Nanobody design against a bacillary diacetyl reductase

This site on diacetyl reductase [(S)-acetoin forming] from Bacilli mixes greasy side chains with charged ones, across helices and glycine-containing loops. A binder has to cover the nonpolar surface while finding partners for the polar groups it shields from water. All structures and changes in binding described here are computed, and none is confirmed by experiment.

Target sequence: MTSEDDWHNVIETVLAKWNKIDVLVNNAGMTYNKPLESLTLDDYMKIVNINQVSVFLGIKSVAKVMKEQQSGAIINISSIDGLVGGAIGYTDTKFAVRGMTKAAAHELSPYNIRVNSVHPGVINTPMIQQKDVKEAVDEFAKQIPMRRIAEVEEVSNMVCFLASDEASYSTGSEFVIDGGITAI

Starting nanobody (VHH): QVQLQESGGGLVQAGGSLRLSCAVSGSTFSILSLGWYRQAPGKQREFVASIIRQGRTNYRDSVKGRFTISRDNAKNTVYLQMNSLKPEDTAVYYCNALVPLDAARQIFASYWGQGTQVTVSS

Folding the sequences together gives this model.
């Protein structure tokens, strides 16, 4: 969400129903498949707003409530392109999310609020299983060190772990779920 | 958008060599994998070779040691050097690119060239 009013409405709805906010997951993202010479300022600003400003607004929106609670977990979904190079716009905003995670962890840790980033690689979704894509993805996967792409549950399990008290000493950190592709 | 254009096919005698080229244009910077596939008449399309952006290569067992895939990033071109050609290598050869259209939402596209015919006579 890129609107402060929309964030306000969501926060009010959650508090009206449960009177607390334990976890925020910032999972919004997009990119354009355009070369640099074709990427307009308007295109670039859309990417920045969705990938970066939305995360800032999410953190800002829950921070007051979580500080009052003296508890909270914030998980920011970045990408392996927040660690290594990819497309301009996507890469830089996913790097910015990683930096924002560290800054938020630094400021919010005294209030027992943890903030971490998750960096997925290629994930097995219904879109990847379509016939014209699946063949190429299957061959690409053989070149990932683990020789497969991840399942959706493997990413959600990490998010759940980071949200739980089992991750109580993890904050400001990157959690890579890529089958080892960025290690080579 | 990625466009792929193959060239270098033709007729060659068994034991001969050919070098296929695939010119890659458009949004090439984010391509995860470039590869070669082939389809003989009446058969399913089959994998031949691939190269990923990290530089690792993979080959179908039946071409290993005879075929070499390589990439020239300056020319945005991928090559398939085919040596010691056999009649069973006869097929239309297709270049393929795997591209993340929206990596955040795990939306990928597979782009194909129109193919180039390789015919190996005995």
């Amino acid at each position: 969400m890129t609107s402060e009013d929309d964030w306000h409405n969501v926060i009010e709805t959650v508090l009206a129903k449960w009177n607390k906010i334990d976890v925020l997951v910032n999972n919004a993202g997009m990119t354009y498949n355009k070369p640099l010479e074709s990427l307009t300022l308007d295109d670039y600003m859309k990417i920045v707003n969705i990938n970066q400003v939305s995360v800032f607004l999410g953190i800002k929106s829950v921070a007051k409530v979580m500080k009052e609670q003296q508890s909270g977990a914030i998980i920011n979904i970045s990408s392996i392109d927040g660690l290594v190079g990819g497309a301009i716009g996507y890469t830089d905003t996913k790097f910015a999310v990683r930096g924002m995670t560290k800054a938020a962890a630094h400021e919010l840790s005294p209030y027992n609020i943890r903030v971490n980033s998750v960096h997925p690689g290629v994930i097995n979704t219904p879109m990847i299983q379509q016939k014209d894509v699946k063949e190429a993805v299957d061959e690409f996967a053989k070149q990932i060190p683990m020789r497969r792409i991840a399942e959706v549950e493997e990413v959600s399990n990490m998010v759940c772990f980071l949200a739980s008290d089992e991750a109580s000493y993890s904050t400001g950190s990157e959690f890579v779920i890529d089958g080892g592709i960025t290690a080579i | 958008q990625v466009q792929l254009q193959e060239s270098g096919g033709g007729l060659v005698q068994a034991g001969g060599s050919l070098r296929l080229s695939c010119a890659v244009s458009g949004s090439t910077f984010s391509i995860l994998s470039l590869g070669w596939y082939r389809q003989a008449p009446g058969k399913q399309r089959e994998f031949v070779a691939s190269i990923i952006r990290q530089g690792r290569t993979n080959y179908r067992d039946s071409v290993k040691g005879r075929f070499t895939i390589s990439r020239d990033n300056a020319k945005n071109t991928v090559y398939l050097q085919m040596n010691s050609l056999k009649p069973e290598d006869t097929a239309v050869y297709y270049c393929n690119a795997l591209v993340p259209l929206d990596a955040a939402r795990q939306i990928f596209a597979s782009y194909w060239g129109q193919g180039t015919q390789v015919t190996v006579s005995s």

Numbering runs sequentially along each chain, not by an antibody scheme. Each mutant makes one swap in the best design so far.

Mutant 1. With T57->S in CDR2, the predicted interface is better than that of the starting design. Both residues hydrogen-bond to target Q143 through the backbone, so removing the methyl group leaves that bond intact. Binder R56 stops packing against Q143, and the contacts offer no clear reason for the gain. S57 is carried forward.

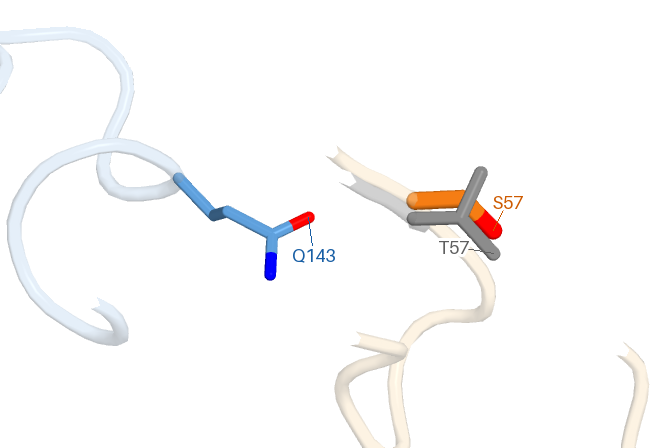
T57->S beside target Q143, with the old side chain gray, the new one orange and target residues blue. In every panel, a dashed line is a polar contact in that particular model; the discussion ignores those that don't recur across predictions.

Mutant 2. S110->F in CDR3 is worth a look, because it is predicted to impair binding severely. The serine only grazes target D132, V133 and A136, and with phenylalanine the complex cannot be modelled reliably. Light contact need not mean spare room: the ring may be too large to sit against this helix.

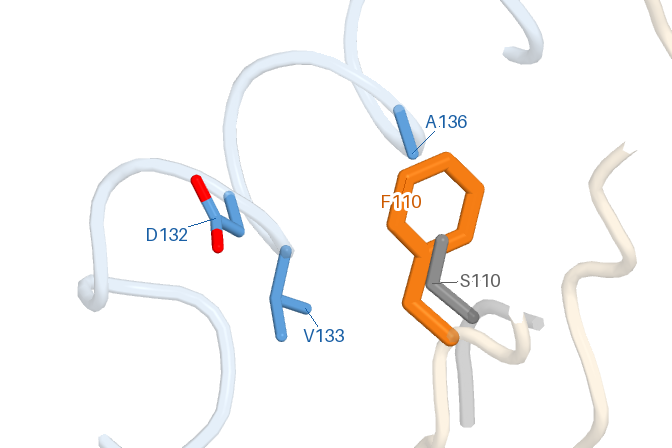
S110->F with target D132, V133 and A136.

Mutant 3. Under L98->V in CDR3, predicted binding is far worse. Leucine rests on a nonpolar patch formed by target A136, V137 and F140, while the mutant finds no dependable binding arrangement. Valine is also hydrophobic, but it is shorter and branches nearer the backbone, so the patch seems to need leucine's reach and shape.

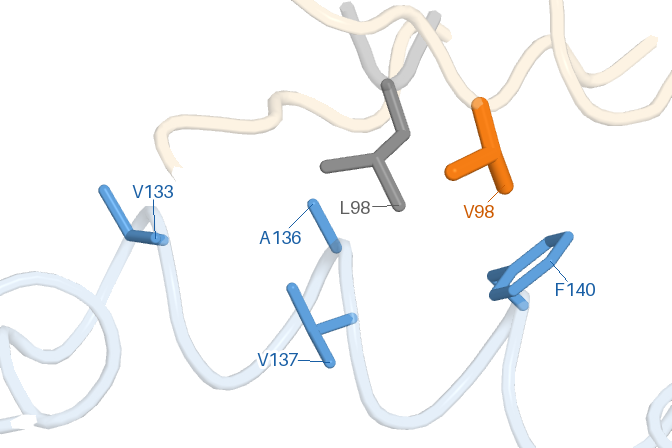
L98->V with target V133, A136, V137 and F140.

Mutant 4. When V99->L is introduced into CDR3, predicted binding declines sharply. Either side chain merely brushes target N33, and the losses come further along the loop. Binder D102 gives up its hydrogen bond to the backbone of target T31, and binder A104 leaves target M30 and Y90. The longer side chain may disturb the shape of CDR3.

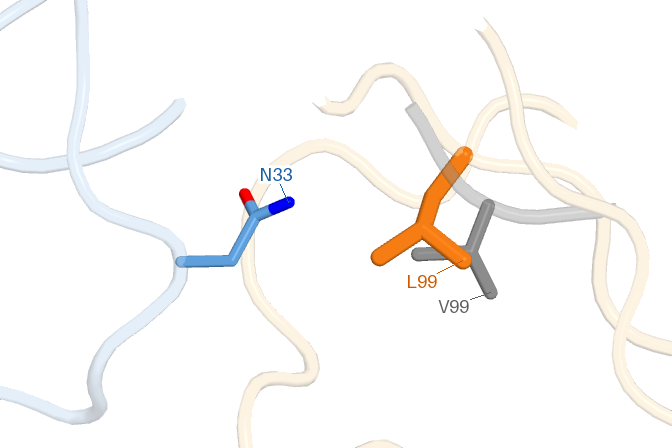
V99->L beside target N33.

Mutant 5. The modelled interface for I52->Y in CDR2 is far worse than that of the best design so far. Isoleucine lies against target F140 and Q143; tyrosine keeps Q143 but trades F140 for I181. Binder N58 loses Q143, binder D102 its bond to target T31, and binder A104 its contact with target M30. The ring plausibly fits badly enough to shift both loops.

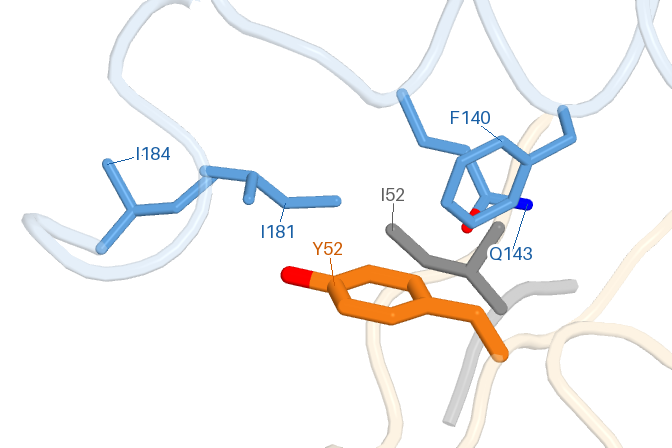
I52->Y with target F140, Q143, I181 and I184.

Mutant 6. D102->Y in CDR3 merits a look, because it is expected to weaken binding greatly. Aspartate touches target M30 and hydrogen-bonds to the backbone of target T31. Tyrosine keeps only the M30 contact, and binder A104 comes away from target M30 and Y90. The short carboxylate probably pins this stretch of loop in a way the ring cannot.

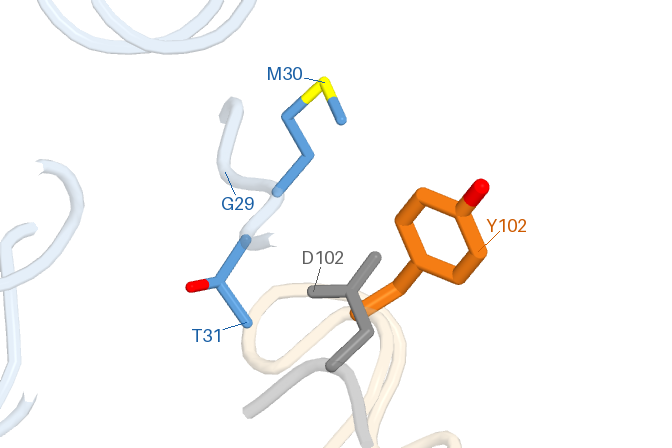
D102->Y with target G29, M30 and T31.

Mutant 7. Under L32->W in CDR1, computed binding is worse. Leucine contacts target F140, and tryptophan extends that to I80 and V122. Despite this and some new contacts elsewhere, binder F29 loses target A87, binder A104 loses target G29, and binder D102 loses its bond to target T31. Binder R56 also nears target R147, a like charge. The extra bulk appears to cost more than it buys.

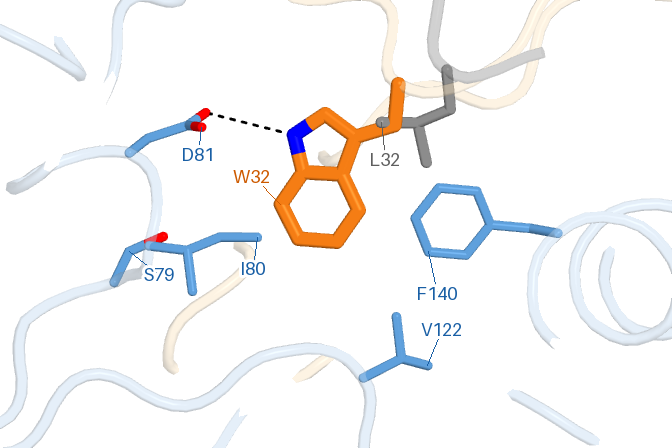
L32->W with target S79, I80, D81, V122 and F140.

Mutant 8. When L101->Y is introduced into CDR3, modelled binding falls steeply. Leucine sits against target N33, whereas tyrosine only skims N33 and T31. Binder S110 gains contact with target V133, but binder F29, D102 and A104 lose their holds on target A87, T31 and M30, respectively. The rigid ring seems unable to settle where leucine does.

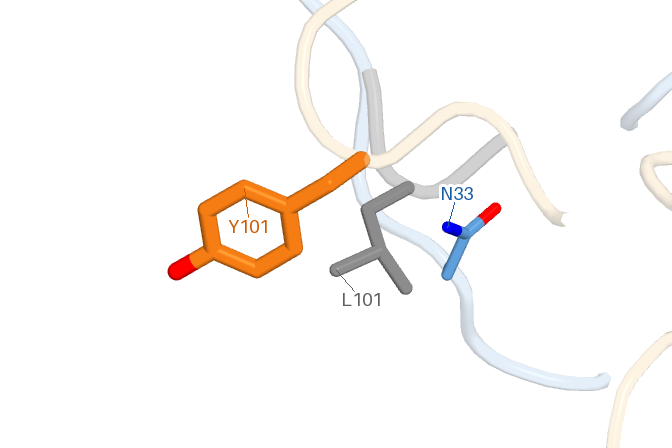
L101->Y beside target N33.

Mutant 9. With A104->M in CDR3, the predicted interface is far poorer than that of the best design so far. Alanine nestles against target G29, M30 and Y90, and its backbone hydrogen-bonds to Y90. Methionine contacts target N27, A28 and G29 instead, giving up M30 and Y90, and binder D102 loses its bond to target T31. New contacts from binder S27 to target N33 and K34 do not compensate. A long side chain probably pushes the loop out of place.

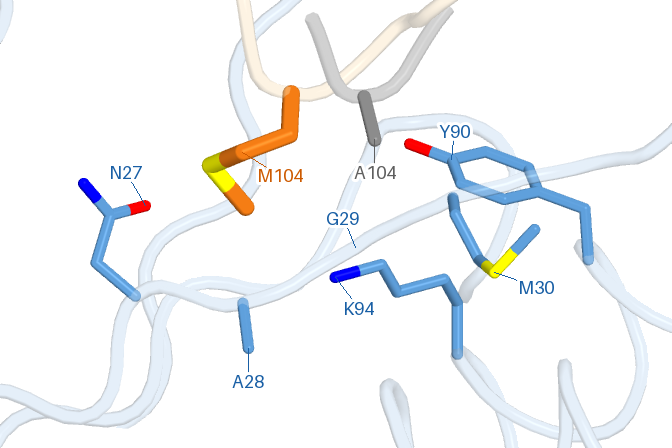
A104->M with target N27, A28, G29, M30, Y90 and K94.

Mutant 10. P100->D in CDR3 is worth a look, because it is predicted to impair binding. Proline makes only faint contact with target N33. Aspartate brings a negative charge near target D81, and binder D102 again loses its bond to target T31. Charge repulsion and the loss of proline's rigidity could both contribute.

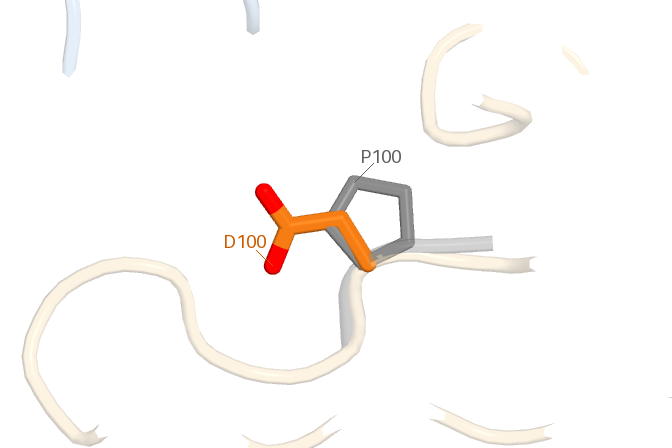
P100->D, with no target residue near enough to be drawn.

Mutant 11. Under D102->Q in CDR3, predicted binding is much worse. Glutamine keeps neither of aspartate's contacts, with target M30 and T31. Binder A104 loses target M30 and Y90, and binder L98 loses target F140. Binder R45 gains a salt bridge to target D132, but binder R56 approaches the like-charged target R147. Together with tyrosine, this suggests that hydrogen-bonding ability is not enough here without aspartate's short reach or charge.

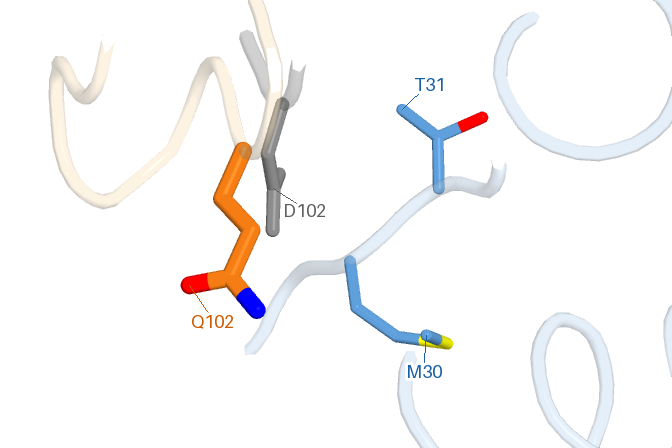
D102->Q with target M30 and T31.

Mutant 12. When L98->R is introduced into CDR3, predicted binding drops heavily. As with valine, no trustworthy complex emerges, so there are no new contacts to read. Arginine would put a long, charged side chain where leucine covers target A136, V137 and F140. Both results point to a need for a nonpolar residue of the right size.

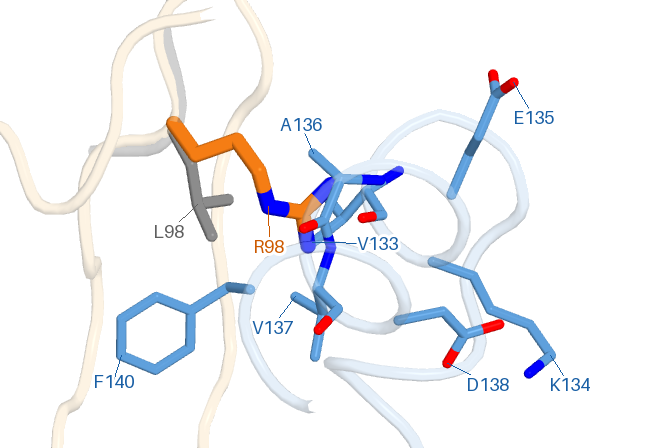
L98->R laid onto the earlier design's pose, with target V133 through D138 and F140.

Mutant 13. The computed interface for F29->A in CDR1 is worse than that of the best design so far. Phenylalanine spans target K34, P35 and A87, while alanine hardly reaches G86 and A87. Binder D102 loses its bond to target T31, and binder A104 loses target M30 and Y90. The ring may both cover this surface and help hold CDR3 in position.

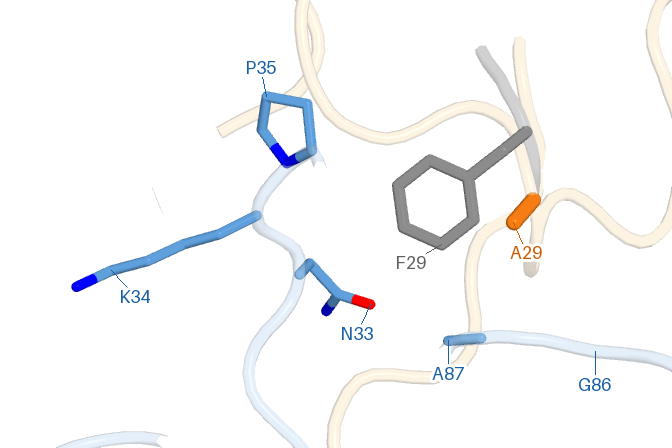
F29->A with target N33, K34, P35, G86 and A87.

Mutant 14. S30->E in CDR1 merits a look, because it is predicted to improve binding. Serine scarcely meets target N33; glutamate hydrogen-bonds to it through its own backbone and rests against target G86. Binder F29 gains a backbone-to-backbone bond with target N33, and binder Y37 gains contact with target E139. The glutamate forms no salt bridge, so the benefit may come from closer seating of CDR1. E30 is carried forward.

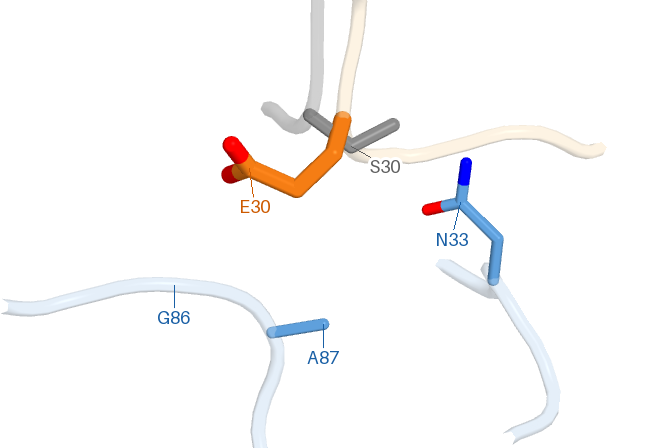
S30->E with target N33, G86 and A87.

Mutant 15. Under Q106->L in CDR3, predicted binding is far worse. Glutamine hydrogen-bonds to the backbone of target G121 and I123 while lying against V122, I123 and T125. With leucine, the placement of the nanobody becomes uncertain. Its side chain cannot form those bonds, which likely leaves the target's backbone groups without partners.

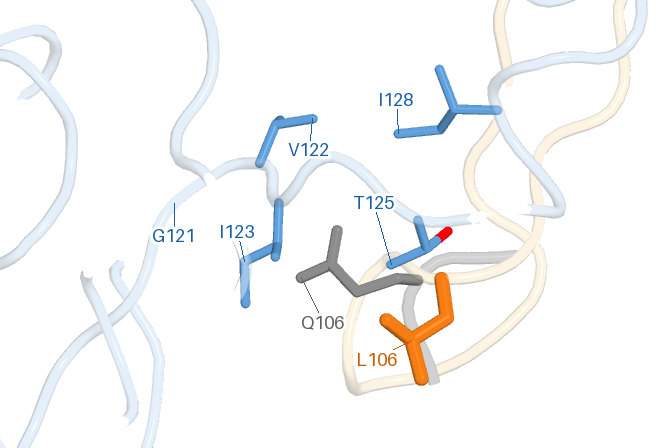
Q106->L with target G121, V122, I123, T125 and I128.

The best design overall is mutant 14, carrying T57->S + S30->E. It is predicted to bind far better than the starting nanobody, and its interface is modelled with confidence.

Final sequence: QVQLQESGGGLVQAGGSLRLSCAVSGSTFEILSLGWYRQAPGKQREFVASIIRQGRSNYRDSVKGRFTISRDNAKNTVYLQMNSLKPEDTAVYYCNALVPLDAARQIFASYWGQGTQVTVSS

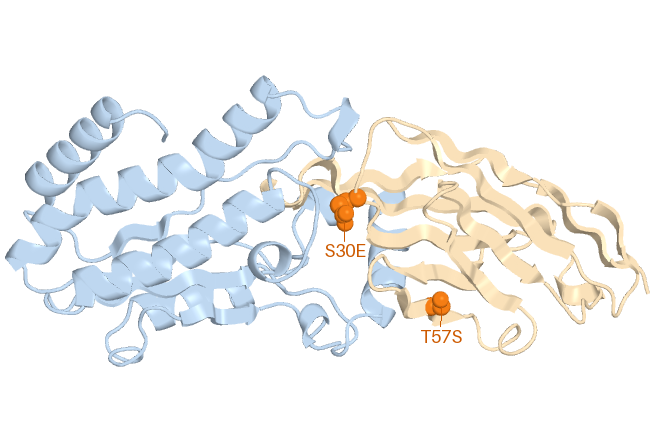
The whole final complex, with the target pale blue, the binder pale orange and the side chains that differ from the start as orange spheres.

For this target, the predictions favor medium-sized aliphatic side chains around target F140, supplied by binder L32, I52 and L98, and leucine at binder 101 against target N33. The exposed target backbone calls for well-matched polar partners: binder D102 for T31, and binder Q106 for G121 and I123. In CDR1, the models prefer the ring of F29 over target K34, P35 and A87, with glutamate beside it at 30, and in CDR2 they prefer serine to threonine at 57.

They also favor keeping binder A104 and S110 small and leaving V99 and P100 alone, since both seem to shape CDR3. The changes to avoid are large aromatic residues at binder 32, 52, 101, 102 or 110, a shorter or charged side chain at 98, a nonpolar one at 106, and an acid at 100, near target D81.